# An antibody Fv against a YcaO domain-containing protein

The surface covered by the binder had three neighbouring parts: an exposed helix, a strand ending in a positively charged turn, and a loop bearing tyrosines and a lysine. It belonged to a YcaO domain-containing protein from Bacillaceae, and the sequence used may represent just one domain. Every structure and outcome here was predicted, and none rests on a binding measurement.

Target sequence: MKIRSIRKCVELEVFDIHIKRGFTIIIEVFNRSNDYVGFAMTTYQKYECFTGVGYHKNQKECALAAYNDLLSQISRDCTLK

Starting Fv: VH: QVQLVQSGAEVKKPGSSVKVSCKVSGGSDGLHADNWVRQAPGQGLEWMGRIIPFNGNTNYAQKFQGRVTITADESTSTAYMELSSLRSEDTAVYYCARDEYEEHKIIWGQGTMVTVSS VL: DIQMTQSPSSLSASVGDRVTITCQASQDISKFLNWYQHKPGKAPNLLISDATYLETGVPSRFSGSGSGTHFTFTISSLQPEDIATYYCQHDEFLRFWTFGQGTKLEIK

The predicted pose of the binder on its target:
């Protein structure tokens, strides 16, 4: 995972990962009392119905969990043809 | 620099199976997929399938569904393609190709000739 | 399913000629169309990605254009080393690849 930029908001960090030209993964990581929750989505309109979800006590690991969940949904064999 | 080195040429009988290996050296730790493409004599390039080693997810072209198995061994940095129930029309050069998504690169192996004859 | 159709299937041209190959997709694939050069005994060589992006080290005589369903590949001044079969290819990110049937290019 190669993070291109980090945008900060109160209680929220947004990660941009450039996968291919025209295909960026955006991860929103929300700070909670005891951990983080992350939501990963893509700029590729064809995959807009997919959202990855991650949970972790560490912010970066939370982003990674959401990222991996999104990738698993997109690449799952039963959804391809 | 990333390099893909494939196993050597094979001669097979109809009805048997073949397993071609593709060893990757110098690969990045970013997201990647290992694709398999073949070319039969006088024919075009034909995508067979791919694996995403990170999660083990595979996708196969419908033509090969049920006969092809693509696997990866992360401990040896090696991908494999196995084609079963071989026929004479499976005679082709078989290529592996690594799509290194975050590096914006596609790297090809040298090709493996598989000849199916009685 | 996405199908890619190339035209022409083969062509013969002289050194210095402008060569044009087209590719038609069965559905809108945006700009996600690559062009490959394939010579006998060698691995396929990616020339152009995302319809128009010239890959590093590829000579400037090669170019691509188009989006949606209609794409064009051009060699502005054909060289002897350009004898090859050329393929368009759609990349459906993280899922599959689809190749056109190829265009065999020969020098007169």
């Amino acid at each position: 995972m190669k993070i291109r930029s980090i945008r900060k908001c109160v209680e929220l960090e947004v990660f941009d990962i450039h996968i291919k030209r025209g295909f960026t993964i955006i991860i929103e990581v929300f700070n909670r009392s005891n951990d983080y929750v992350g939501f990963a989505m893509t700029t590729y309109q064809k995959y807009e119905c997919f959202t990855g979800v991650g949970y972790h006590k560490n912010q970066k690991e939370c982003a990674l969990a959401a990222y991996n969940d999104l990738l698993s949904q997109i690449s799952r064999d039963c959804t391809l043809k | 620099q990333v390099q893909l080195v494939q196993s050597g040429a094979e001669v097979k009988k109809p009805g048997s199976s073949v397993k071609v290996s593709c060893k990757v050296s110098g690969g990045s730790d970013g997201l990647h997929a290992d694709n398999w493409v073949r070319q039969a004599p006088g024919q075009g390039l034909e995508w067979m399938g791919r694996i995403i080693p990170f999660n083990g997810n595979t996708n196969y072209a419908q033509k090969f569904q049920g006969r092809v198995t693509i696997t990866a061994d992360e401990s040896t940095s090696t991908a494999y393609m196995e084609l079963s129930s071989l026929r004479s029309e499976d005679t082709a050069v078989y290529y592996c190709a690594r799509d290194e998504y975050e590096e914006h690169k596609i790297i090809w192996g040298q090709g493996t000739m598989v000849t199916v004859s009685s | 399913d996405i199908q890619m159709t190339q035209s022409p299937s083969s062509l013969s041209a002289s050194v210095g000629d402008r060569v044009t190959i087209t590719c038609q997709a069965s559905q809108d694939i945006s700009k996600f169309l690559n062009w490959y050069q394939h010579k006998p005994g060698k691995a396929p060589n990616l020339l152009i990605s995302d319809a128009t992006y010239l890959e590093t080290g590829v000579p400037s005589r090669f170019s691509g254009s188009g989006s949606g369903t209609h794409f064009t590949f051009t060699i502005s001044s054909l060289q002897p080393e350009d004898i090859a079969t050329y393929y368009c290819q759609h990349d459906e990110f993280l899922r599959f690849w689809t190749f056109g049937q190829g265009t065999k290019l020969e020098i007169k």

Residues are numbered sequentially along each chain, without an antibody numbering scheme. Binder residues carry the label VH or VL, and unlabelled residues belong to the target. Each trial was made on, and compared with, the best design up to that point, called the parent.

## The helix and the tyrosine loop

Trial 1 made the replacement VH N57R in CDR-H2. The asparagine had rested against S75 on the target helix, hydrogen bonding to that serine and to the backbone of S72. The variant was predicted to bind more weakly and was set aside. Arginine still touched S75 but made neither hydrogen bond, and VH R50 lost its bond to the S75 backbone. The new positive charge also lay close to R76, so repulsion probably added to the cost.

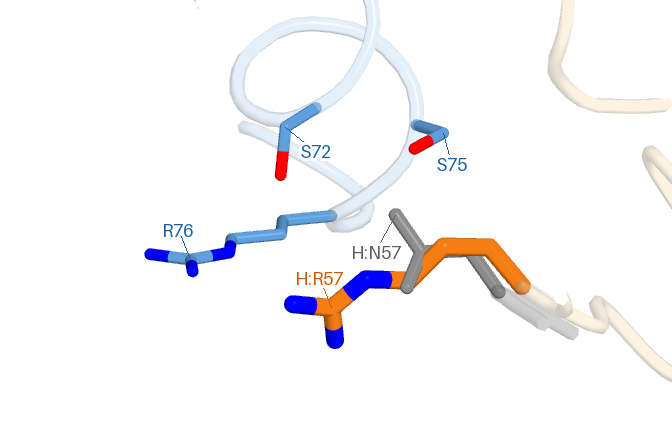
VH N57R beside target S72, S75 and R76, with the old side chain in gray, the new one in orange and target residues in blue. In every panel, a dashed line is a polar contact in that particular model; a bond that most other predictions lack is treated as absent in the text.

In trial 2, VL E92D shortened an acidic side chain in CDR-L3. The glutamate had hydrogen bonded to Y44 and lain along K46, forming a salt bridge with it. This replacement was predicted to be harmful. The variant could not be placed reliably on the target, so its contacts were unknown. Aspartate keeps the charge but is one methylene shorter, which suggested that reach mattered here.

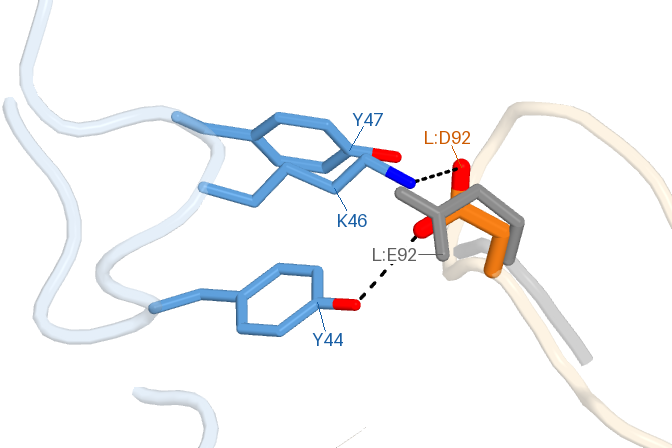
VL E92D with target Y44, K46 and Y47.

Trial 3 returned to CDR-H2 with VH I52Q, replacing an isoleucine that had leaned on S75. Predicted binding stayed about the same, and the parent was kept. The glutamine hydrogen bonded to Y67, which VH F54 also came to touch, while VH L31 moved from L71 to Y67. VH N55 exchanged its bond to S75 for one to N68, and VH R50 lost its backbone bond. Gains at one end of this helical patch apparently offset losses at the other.

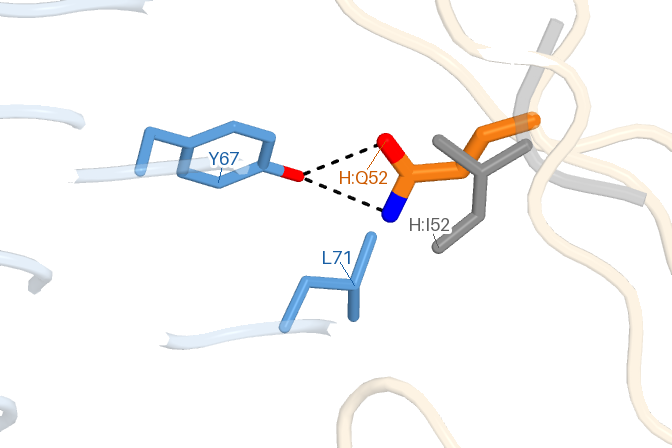
VH I52Q near target Y67 and L71, with the old binder laid onto the new pose.

## The strand and its turn

VL D50S, in CDR-L2, was trial 4. The aspartate had sat against R21 in the turn and formed a salt bridge with it. The replacement was predicted to be harmless, though it offered no gain and was not kept. Serine only grazed R21. Elsewhere, VL F93 gained I19 and Y47 but left Y44, while VH E102 lost touch with I19 and VL L94 with F23. The salt bridge seemed dispensable, perhaps because water competes well for exposed charges.

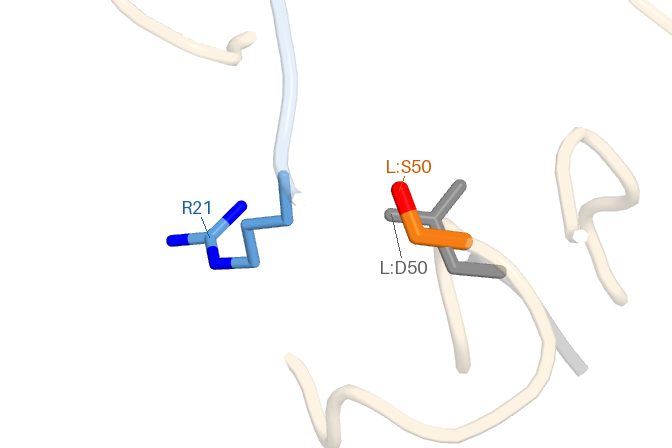
VL D50S next to target R21.

## The heavy-chain loops on helix and strand

Trial 5 combined VH R50Y + Y101P. The arginine, in CDR-H2, had hydrogen bonded to the S75 backbone, and the tyrosine, in CDR-H3, had covered I19 and K20. Much weaker binding was predicted for the pair, and no dependable pose emerged. Tyrosine lacks arginine's charged hydrogen-bonding tip, while proline removes a broad ring and constrains the backbone. Either replacement, or both, could have been responsible.

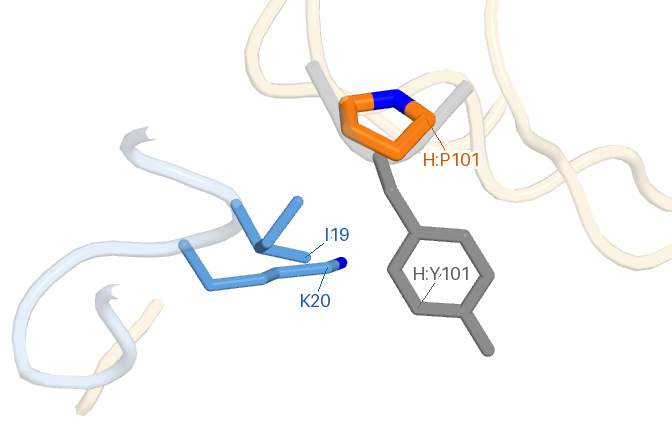
VH Y101P by target I19 and K20, with the variant laid onto the earlier design's pose.

Trial 6 paired VH L31M + R50G, altering the CDR-H1 leucine that touched L71 and the arginine that bonded to the S75 backbone. This variant was predicted to bind more weakly, and its position on the target was again uncertain. Methionine preserves hydrophobic character, whereas glycine removes the side chain altogether. That made the loss of VH R50 the likelier cause, although the trial could not separate the two.

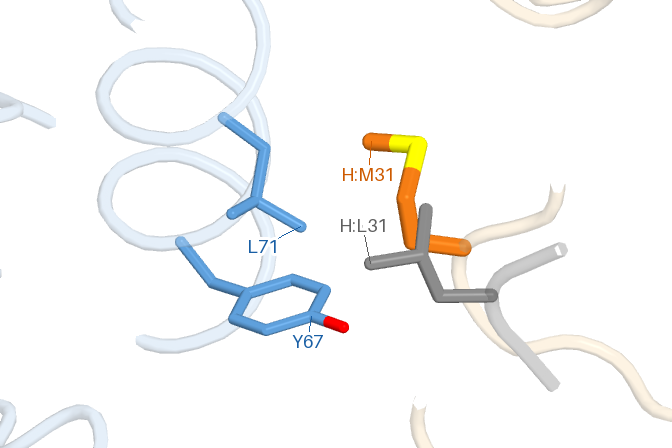
VH L31M with target Y67 and L71.

In trial 7, VH N57S replaced the asparagine that had bonded to S75 and the S72 backbone. The model predicted essentially unchanged binding, so the parent stayed. Serine remained against S75 and hydrogen bonded to both its side chain and its backbone. VH F54 gained contact with Y67, while VH E102 lost its bond to that tyrosine. Together with trial 1, this suggested that a small, neutral, polar residue suited the position.

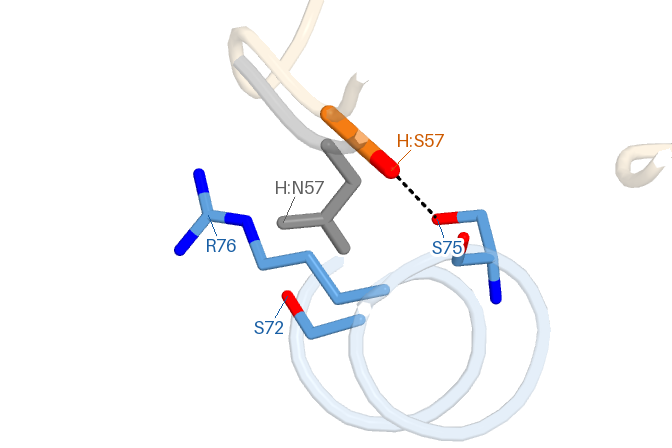
VH N57S beside target S72, S75 and R76.

## Around target K20 and R21

Trial 8 introduced VL D50P, again replacing the aspartate that lay against R21 and paired with its charge. The variant was predicted to bind more tightly and became the parent. Proline kept contact with R21 without a salt bridge, and the neighbouring VL S49 now hydrogen bonded to R21 through its backbone instead of its side chain. The ring probably gave the arginine a compact surface to rest on and steadied the loop, neither of which serine would have done as well.

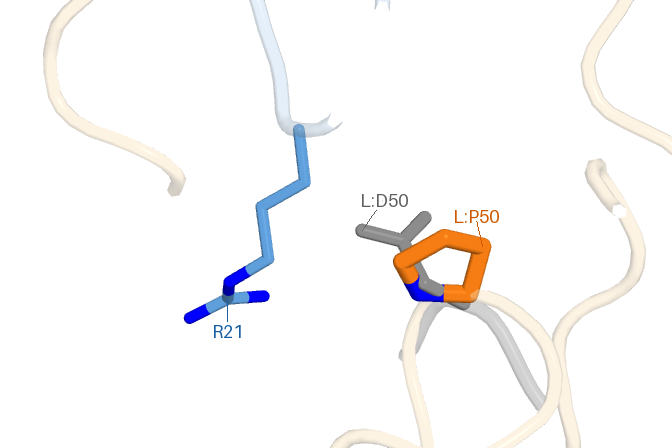
VL D50P next to target R21.

Trial 9 was VH H104Y in CDR-H3, where the histidine had touched only K20. The replacement was predicted to be helpful and was carried forward. Tyrosine extended across H18, I19, K20 and R21. Lysine and arginine have long hydrocarbon stems beneath their charges, and the larger ring probably gained by covering these along with the adjoining strand.

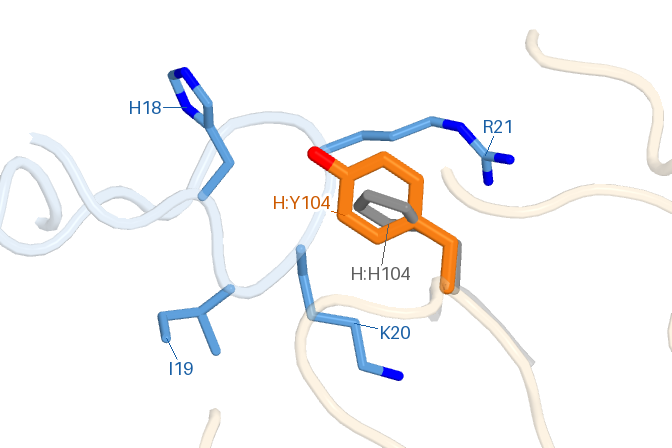
VH H104Y with target H18, I19, K20 and R21.

## CDR-H2 at the end of the helix

In trial 10, VH R50E reversed the charge of the residue that had bonded to the S75 backbone. On its own, this replacement was predicted to be very harmful. Glutamate found no stable partner on the target, and the binder shifted. VH L31 and VH F54 left L71, and VH N55 lost S75. New contacts from VH L31 to I17 and L64, and from VH Y101 to Y67, did not compensate. Backbone carbonyls at the end of a helix favor hydrogen-bond donors and positive charge, which probably explained why arginine suited this site and glutamate did not.

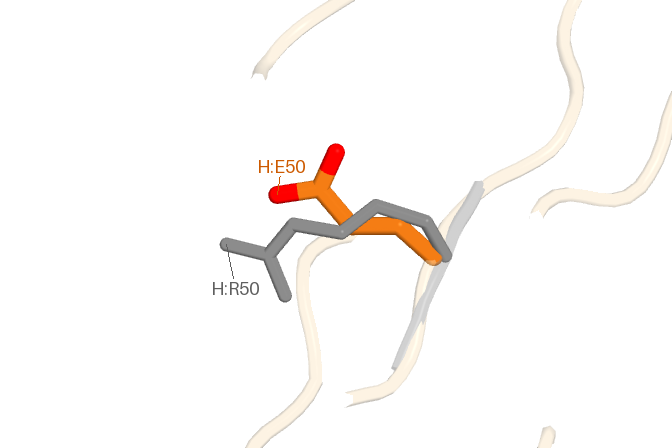
VH R50E, with the old binder laid onto the new pose and no target residue close enough to be drawn.

## CDR-L2 beside the turn

Trial 11 made VL E55F, replacing a glutamate that formed a salt bridge with R21 in the parent. The variant was predicted to bind far more weakly. Phenylalanine made no lasting target contact, and the pose moved. VL S49 lost its backbone bond to R21, VH F54 left L71, and VL R95 left F50. With VL D50 already gone, the glutamate may have been an important remaining counter-charge for R21, although the added bulk could also have hurt.

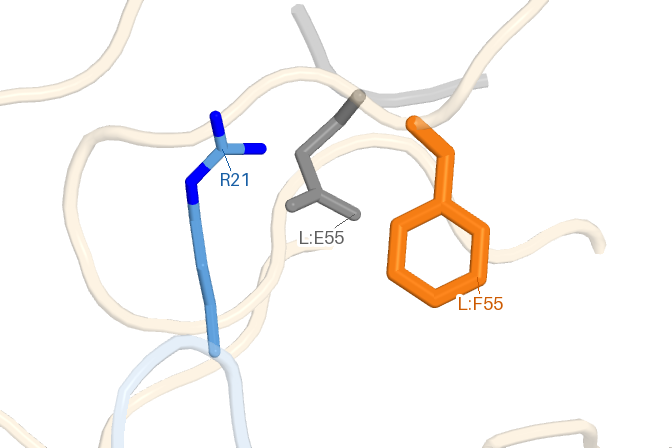
VL E55F near target R21.

Trial 12, VL P50Q, replaced the proline resting against R21. A large loss of binding was predicted, and the complex could not be modelled with any certainty. Glutamine may have been too long and flexible for a site that had accepted aspartate and serine and preferred proline. Without a reliable structure, that explanation remained tentative.

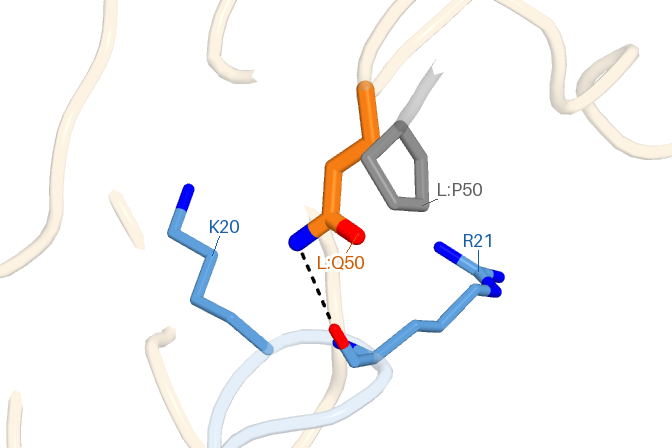
VL P50Q with target K20 and R21.

## The helix face and CDR-L3

Trial 13 combined VH F54R + VL F93V. VH F54 had lain against N68 and L71. VL F93 had touched K20, F23 and Y44, and its backbone had hydrogen bonded to Y47. The pair was predicted to bind more tightly, and both replacements entered the parent.

The arginine lay against Y67 and hydrogen bonded to N68. The valine kept K20, F23 and the backbone bond but gave up Y44. VL S30 now reached Y44, VL F32 reached F23 and VH N59 reached D77, while VL E92 lost Y44 and VL R95 lost F50. Arginine may have suited the partly polar helix face, and valine may have let its neighbours settle closer. Neither was tested alone, so the credit could not be assigned.

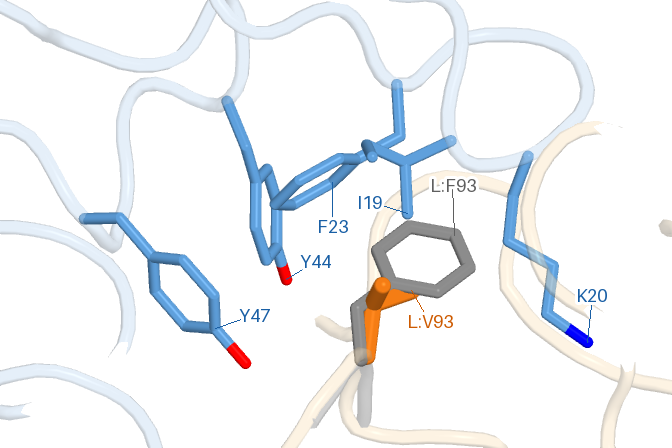
VL F93V among target I19, K20, F23, Y44 and Y47.

## Heavy-chain contacts with the strand and S75

Trial 14 joined VH R50Y + Y104I. The arginine had bonded to the S75 backbone, and the tyrosine had spanned H18 to R21. Together the replacements were predicted to be harmful. VH Y50 scarcely reached S75, and VH I104 kept H18, K20 and R21 but missed I19. VH E102 lost both its packing and its backbone hydrogen bond with I19, and VH N59 left D77. Grip on both helix and strand appeared to loosen, so neither replacement could be blamed alone.

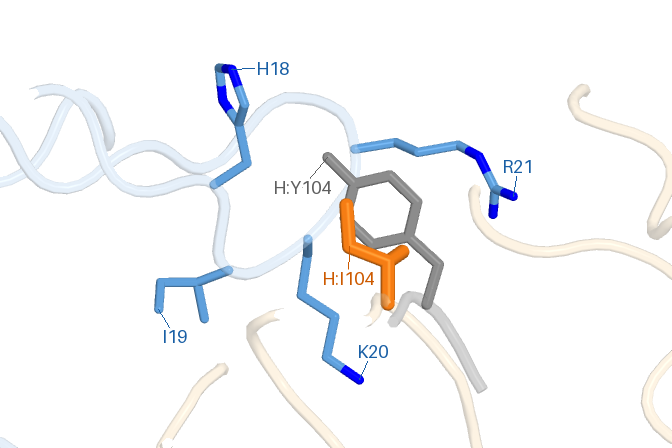
VH Y104I with target H18, I19, K20 and R21.

Trial 15 made VH N55K in CDR-H2, where the asparagine had hydrogen bonded to S75. The variant was predicted to bind much more weakly. Lysine lay against N68 instead, and several neighbours let go: VH R54 lost its bond to N68, VH N57 its bond to the S72 backbone, and VH N59 its contact with D77. A long, positive side chain next to VH R54 probably disturbed the loop's network of polar contacts.

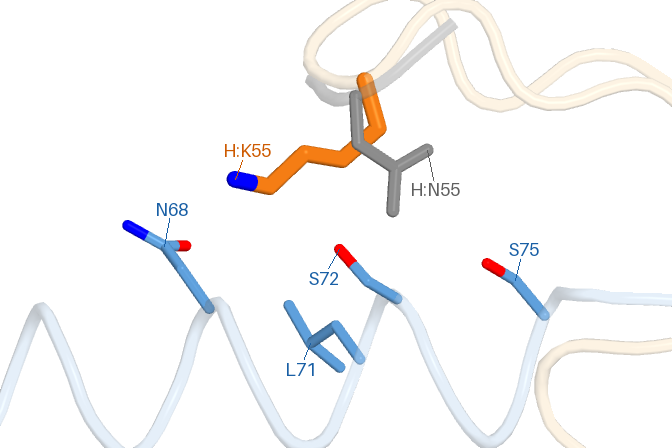
VH N55K beside target N68, L71, S72 and S75.

## The whole interface

The best design came from trial 13 and carried VH F54R + VH H104Y + VL D50P + VL F93V. It was predicted to bind far more tightly than the starting Fv, and its interface was modelled with confidence.

Final Fv: VH: QVQLVQSGAEVKKPGSSVKVSCKVSGGSDGLHADNWVRQAPGQGLEWMGRIIPRNGNTNYAQKFQGRVTITADESTSTAYMELSSLRSEDTAVYYCARDEYEEYKIIWGQGTMVTVSS VL: DIQMTQSPSSLSASVGDRVTITCQASQDISKFLNWYQHKPGKAPNLLISPATYLETGVPSRFSGSGSGTHFTFTISSLQPEDIATYYCQHDEVLRFWTFGQGTKLEIK

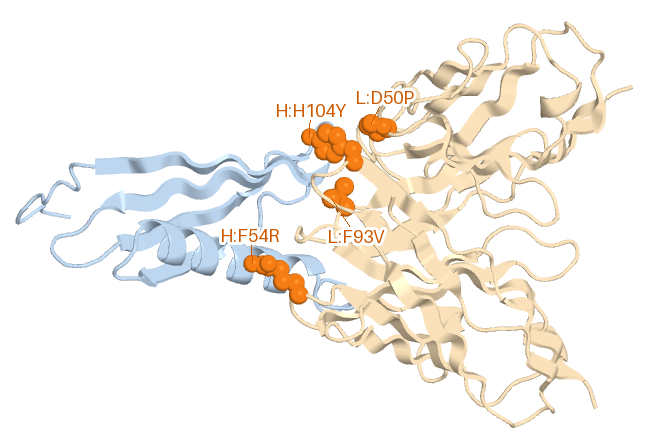
The final complex, with the target in pale blue, the binder in pale orange and the side chains that differ from the start as orange spheres.

On the helix, the predictions favored hydrogen-bonding partners around S72 and S75: arginine at VH 50, asparagine at VH 55, and asparagine or serine at VH 57. VH L31 and VL L94 covered L71, and VL R95 bonded to the I74 backbone. VH R54 against Y67 and N68, and VL V93 against K20 and F23, were supported only as a pair.

On the strand and turn, the predictions favored broad or compact packing surfaces combined with well-placed acids. These were tyrosine at VH 104, proline at VL 50, and glutamate at VL 55 for R21. VH D99 and VL D91 paired with K20 but were never varied. At the tyrosine loop, K46 appeared to need the full reach of glutamate at VL 92.

The predictions argued against long, positive side chains at VH 55 and VH 57, glutamine at VL 50, shortening VL E92, and trading VL E55 for an aromatic ring. They also argued for leaving VH R50 in place, since every variant lacking it was predicted to bind more weakly than its parent.